Editing a minibinder against a four helix bundle protein

An arginine stands out among the leucines of this binding site, offering both a long carbon stem to pack against and a charged tip that donates hydrogen bonds. It belongs to the target, a four helix bundle protein from Pseudomonadota, which was paired here with an 87-residue minibinder. All structures and changes in binding were predicted by computer, not measured at the bench.

Target sequence: MQLVEAVYRATASFPSDERLGLMAQMRRAAVSVPSNIAEGAARRSTSDYLRHLSFARGSLAELSTQLEIARRLGFHDSAADAELLDRTYARLNALIRSHERRIREPDVSSESPIPDPQSHA

Starting binder: SAMSLDTILLLSQALIIFDMIRLNGGDDEEVKELVEEFLEQAEEAKKAEPEISPELLKAVDEMIKEAEGNEANLDFLKRFKEILESN

In silico complex, binder last:
Amino acid sequence: MQLVEAVYRATASFPSDERLGLMAQMRRAAVSVPSNIAEGAARRSTSDYLRHLSFARGSLAELSTQLEIARRLGFHDSAADAELLDRTYARLNALIRSHERRIREPDVSSESPIPDPQSHA
Amino acid sequence: SAMSLDTILLLSQALIIFDMIRLNGGDDEEVKELVEEFLEQAEEAKKAEPEISPELLKAVDEMIKEAEGNEANLDFLKRFKEILESN
Repeated sequence: MQLVEAVYRATASFPSDERLGLMAQMRRAAVSVPSNIAEGAARRSTSDYLRHLSFARGSLAELSTQLEIARRLGFHDSAADAELLDRTYARLNALIRSHERRIREPDVSSESPIPDPQSHA
Repeated sequence: SAMSLDTILLLSQALIIFDMIRLNGGDDEEVKELVEEFLEQAEEAKKAEPEISPELLKAVDEMIKEAEGNEANLDFLKRFKEILESN
């Protein structure tokens, strides 16, 4: 954290476009989350689905770091955004754990995780 | 009219809950708790950002279409949409 903050502060003298650039990066990381969840749901195998959920979790971790940087630099000061992010991370982990339980204790339900017979584990 | 960070996170949570309902069913106790907790959170987020992104409403409408035949997901999404459209 301190090293990353120092790097951002060293570049903070650039035009206000640098502040908008960080916000744009945060939005791209944030958009990757729902994109990967939706993409995983379209996959035909449980392992591909879990892989996309792991990508979404990685994007949330990236977003968490970027949000903290923005907060410390004074670009962003909403505790509500951080709370929403934490809840999203917790709920995504719950979904991942639920699928991992299904792999270990197979369920014949065709609705998990994709209603595609080929995606049964 | 790009979606705010908070709006993107709400959409992500709705997609997660949608998949949880499909995986575990709407009567699952963990699922019911997630739904109610999310809807309370959505009401608070709506107060903080009253203007609704058209992109969010479109995404929720697409999820409602995908929920055809799943009563628990339809109920969940309609309740979410009502919050988004409230004053």

In the starting model, the binder's first helix lay along the target's helices, and its second helix also reached that arginine, Arg91. Each trial made one edit to the best design so far and was judged against it.

The first trial, Q13E, changed Gln13 in the binder's first helix, which hydrogen bonded to the target's Thr88, Arg91 and Leu84 backbone. Predicted affinity was far lower, and the variant could not be placed reliably on the target. Glutamate might seem a natural partner for arginine, but it cannot donate a hydrogen bond to a backbone carbonyl, and burying its charge was probably costly.

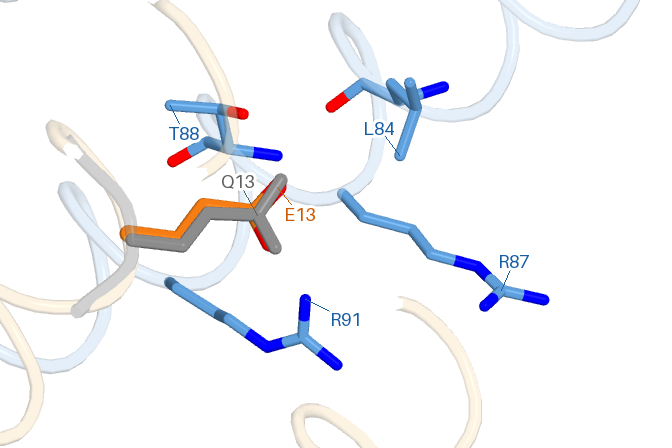
Q13E laid onto the earlier design's pose, with the old side chain gray, the new one orange, and target residues Leu84, Arg87, Thr88 and Arg91 blue. In every panel, a dashed line is a polar contact in that particular model; the text counts only contacts that most of the models share.

Q13S put a small hydroxyl in place of the same glutamine, beside the target's Thr88 and Arg91. The edit was predicted to destabilize the complex greatly. No dependable binding arrangement emerged, perhaps because serine was too short to reach glutamine's partners or fill its space.

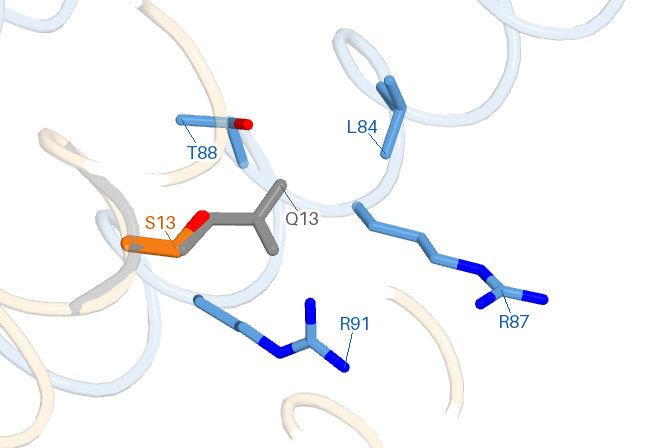
Q13S overlaid on the earlier pose, with target residues Leu84, Arg87, Thr88 and Arg91.

In the binder's second helix, L34M replaced a leucine that rested against the target's Arg91. Predicted affinity was higher, and the edit was carried forward. Met34 touched the same arginine, so the contacts alone did not explain the gain, though a flexible, unbranched chain may have fitted the arginine's stem more comfortably.

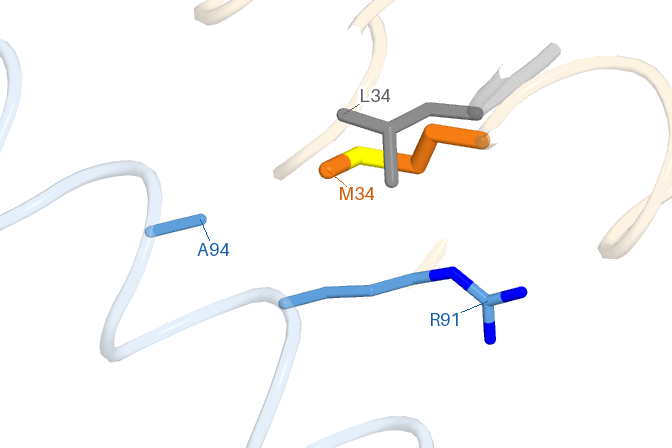
L34M beside target residues Arg91 and Ala94.

Q13L returned to the binder's Gln13, which still made its hydrogen bonds and now also leaned on the target's Arg87. This variant had lower predicted affinity. Leu13 packed against the target's Leu84, Thr88 and Arg91 without hydrogen bonding, which suggested that filling the space replaced only part of what glutamine supplied.

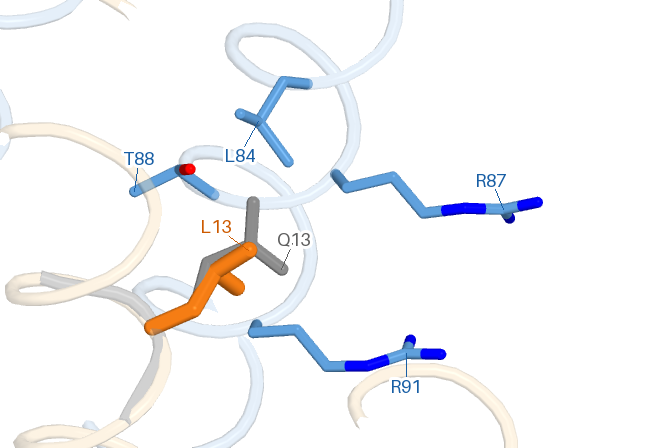
Q13L among target residues Leu84, Arg87, Thr88 and Arg91.

L9F enlarged Leu9 of the binder's first helix, which nestled against the target's Leu84, Leu85 and Thr88. A strongly destabilized complex was predicted. Phe9 kept both leucine contacts but left Thr88 for the target's Leu63 and Asp81, while the binder's Leu5 lost its hold on Leu63. The ring appeared to intrude on space its neighbor already used.

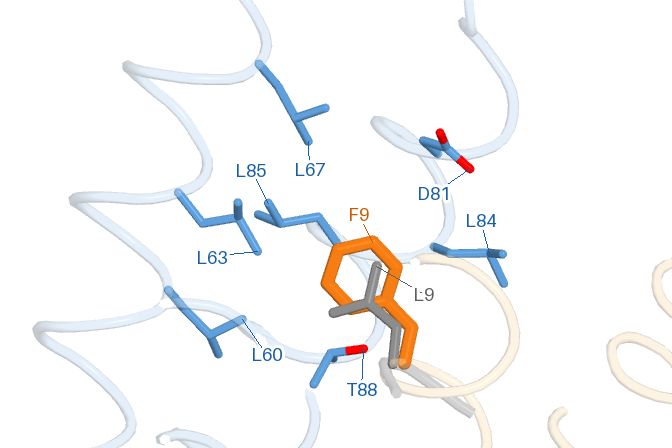
L9F with target residues including Leu63, Asp81, Leu84, Leu85 and Thr88.

Farther along that helix, D19N altered the binder's Asp19, which hydrogen bonded to the target's Tyr49 and lay against Leu95. Predicted affinity fell sharply, and the binder's position became uncertain. Asparagine is nearly the same size, so the likely difference was the charged carboxylate, a stronger acceptor for a tyrosine hydroxyl than a neutral amide.

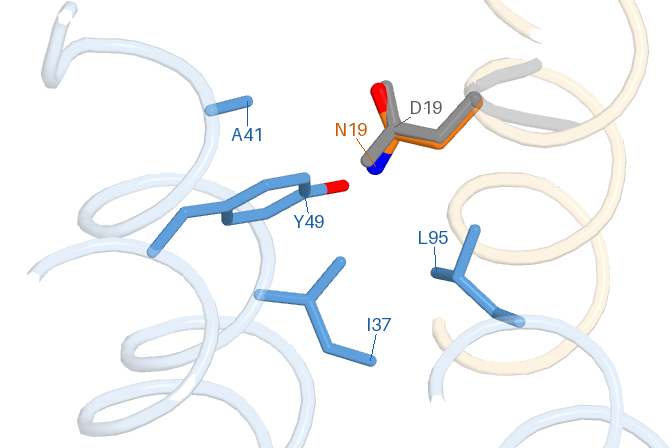
D19N placed on the earlier pose, with target residues Ile37, Ala41, Tyr49 and Leu95.

I16F changed Ile16, in the middle of the binder's first helix, where the target's Ile37, Arg91, Leu92 and Leu95 surrounded it. The edit was predicted to destabilize the complex severely. There was no trustworthy pose to inspect, but a pocket suited to isoleucine may have had no room for a rigid ring, however hydrophobic.

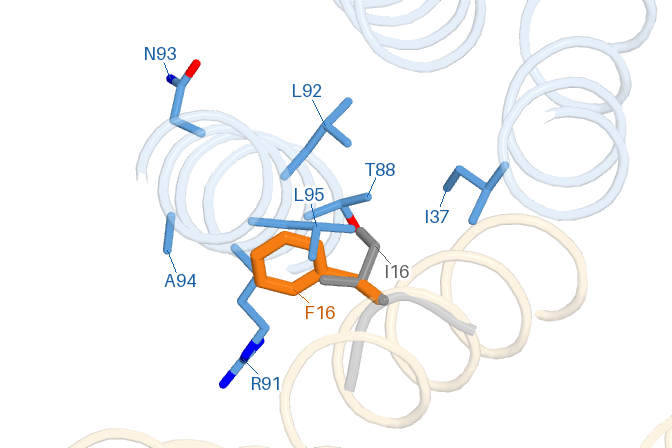
I16F superimposed on the earlier pose, with target residues including Ile37, Arg91, Leu92 and Leu95.

One helical turn away, M20I replaced the binder's Met20, which touched the target's Ala94 and Leu95. Predicted affinity came out lower. Ile20 kept only Leu95, and the binder's Asn24 lost its hydrogen bond to the target's Ser98. A shorter side chain that branches near the backbone probably lacked methionine's reach.

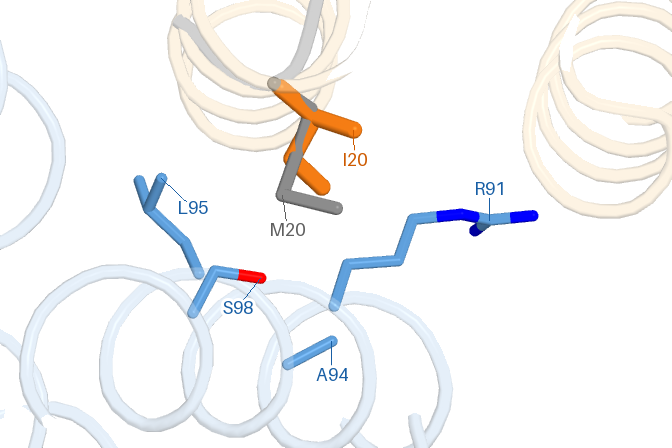
M20I near target residues Arg91, Ala94, Leu95 and Ser98.

D6N edited Asp6, early in the binder's first helix, which lay against the target's Leu84 and near the similarly charged Asp81. Predicted affinity was essentially unchanged, and the edit was not kept. Asn6 only grazed those two residues, so any relief from charge repulsion may have been offset by looser packing.

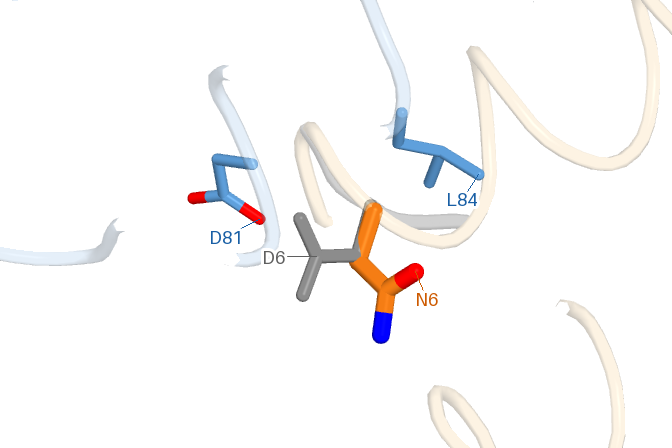
D6N beside target residues Asp81 and Leu84.

S12D changed the binder's Ser12, a first-helix residue in light contact with the target's Val33, Pro34, Ile37 and Thr88. The result was a far lower predicted affinity, with no well-defined placement of the binder. Aspartate would probably have pushed extra bulk and an unpaired charge into a mostly nonpolar space. Light contact need not mean that a position is free to vary.

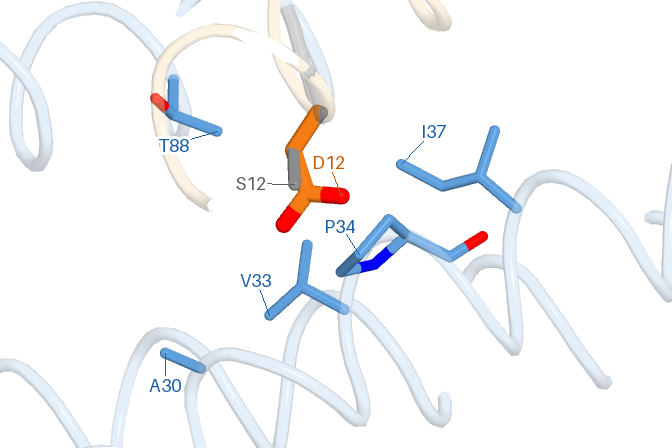
S12D laid onto the earlier pose, with target residues Ala30, Val33, Pro34, Ile37 and Thr88.

Q13H introduced a polar ring where the binder's Gln13 linked the target's Leu84 backbone, Thr88 and Arg91. It was predicted to destabilize the complex greatly, leaving the binding geometry unresolved. Histidine can both donate and accept hydrogen bonds, but its ring presumably could not present those groups where the flexible amide had.

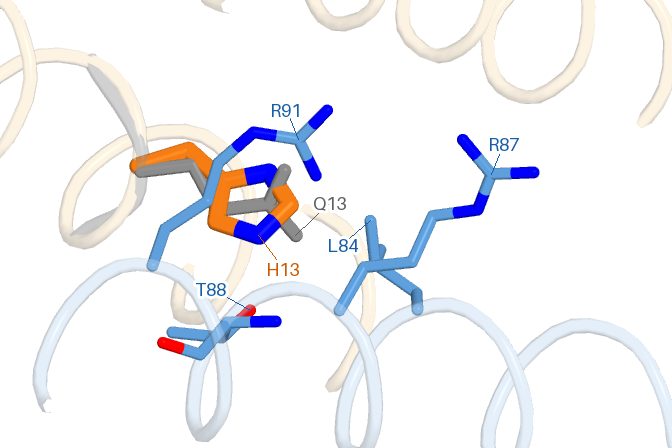
Q13H with target residues Leu84, Arg87, Thr88 and Arg91.

M34Y revisited the binder's second helix, where Met34 lay along the target's Arg91. Predicted affinity was much lower, and the pose was too uncertain to assign contacts. Since leucine and methionine had both been accommodated, the broader, stiffer tyrosine may have crowded the arginine.

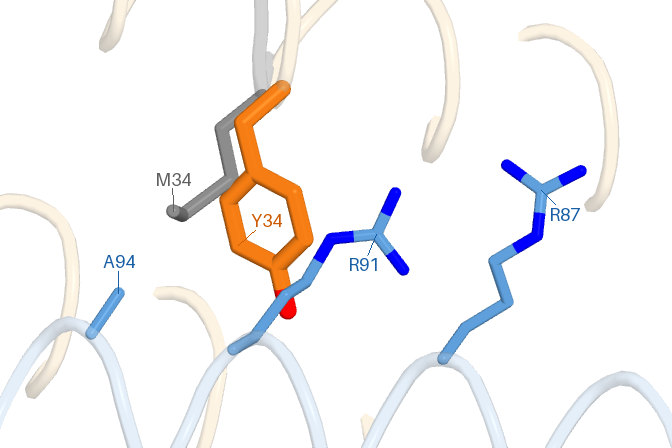
M34Y overlaid on the earlier pose, with target residues Arg87, Arg91 and Ala94.

D6S again replaced the binder's Asp6, which touched the target's Leu84 and sat close to Asp81. This edit was predicted to stabilize the complex, and it joined L34M in the best design so far. Ser6 made only faint contact with either residue. Asparagine had also removed the charge, without a gain, so serine's smaller size may have mattered too, although the contacts did not distinguish the two.

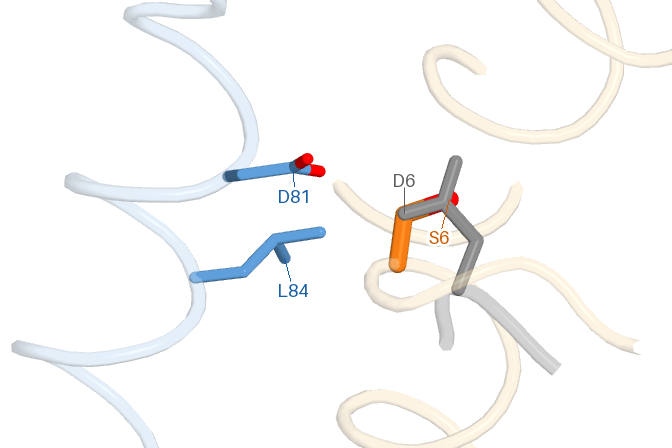
D6S beside target residues Asp81 and Leu84.

Near the end of the binder's first helix, L23R replaced a leucine that packed against the target's Ser98, His99 and Arg102, with its backbone hydrogen bonded to Arg102. Predicted affinity dropped steeply. Arg23 kept the backbone bond, touched the target's Tyr49 and His99, and hydrogen bonded to His99, while the binder's Asn24 gained a bond to Arg102. Lost packing against Ser98 and Arg102, together with a positive charge near that arginine, probably outweighed the new hydrogen bonds.

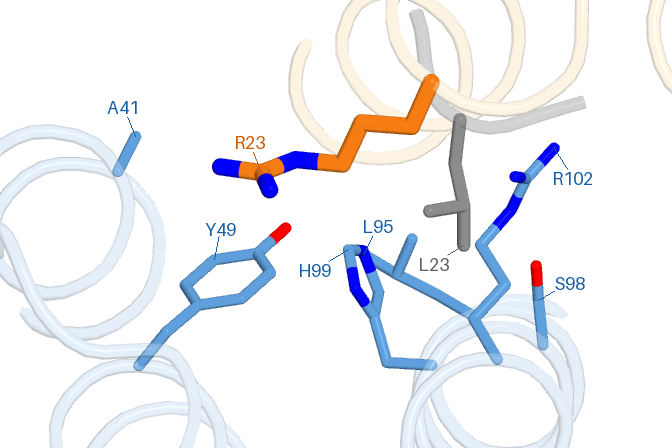
L23R with target residues including Tyr49, Ser98, His99 and Arg102.

A2M lengthened Ala2, in the binder's opening loop, which had no consistent contact with the target. Predicted affinity rose, and the edit was kept alongside D6S and L34M. Met2 settled against the target's Arg27, so the longer side chain seemed to extend the interface to a surface alanine could not reach.

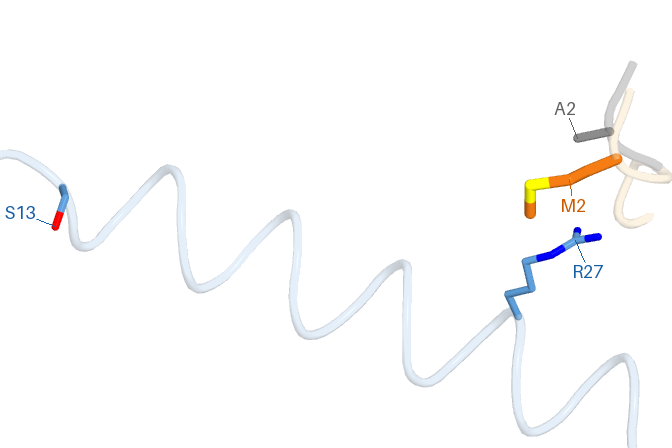
A2M with target residues Ser13 and Arg27.

M20V shortened the binder's Met20, which in the best design so far rested on the target's Leu95. The edit was predicted to destabilize the complex. Val20 scarcely reached Leu95, and the binder's Leu23 lost its packing against the target's Arg102. As with isoleucine, a short, branched side chain appeared to cover less of the target and unsettle nearby contacts.

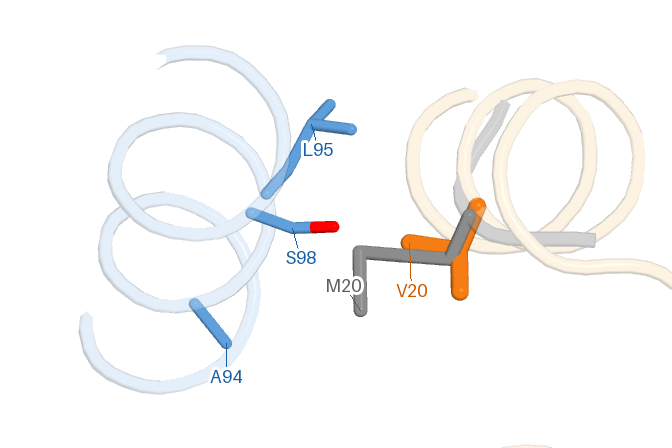
M20V near target residues Ala94, Leu95 and Ser98.

The best design overall combined A2M, D6S and L34M. Its predicted affinity was far higher than that of the start, and its interface was modelled with confidence.

Final binder: SMMSLSTILLLSQALIIFDMIRLNGGDDEEVKEMVEEFLEQAEEAKKAEPEISPELLKAVDEMIKEAEGNEANLDFLKRFKEILESN

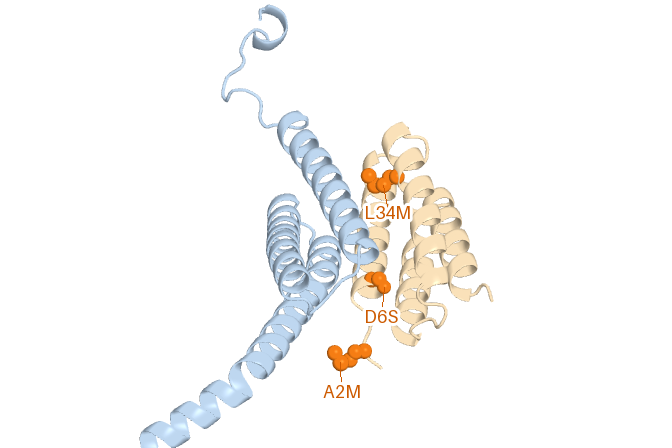
The whole final complex, with the target pale blue, the binder pale orange, and the side chains changed by A2M, D6S and L34M as orange spheres.

For this target, the predictions favored a binder helix with an aliphatic face. The binder's Leu5, Leu9 and Ile16 covered the target's leucine-rich surface, while its Ile8, Leu11 and Leu15 gathered around the target's Pro34. Of these, only positions 9 and 16 were varied, and neither tolerated phenylalanine. Within that face, the preferred polar groups were glutamine at binder position 13, for the target's Leu84 backbone, Thr88 and Arg91, and aspartate at 19, for the target's Tyr49. The binder's Glu37 and Gln41 also engaged Arg91 but went untested.

Elsewhere on the binder, the predictions favored small, neutral serine at 6 and 12, leucine at 23, and long, flexible methionine at 2, 20 and 34, lying against the target's Arg27, Leu95 and Arg91 respectively. They argued against aromatic rings at 9, 13, 16 and 34, negative charge at 12 or 13, arginine at 23, branching near the backbone at 20, and giving up the amide at 13 or the carboxylate at 19.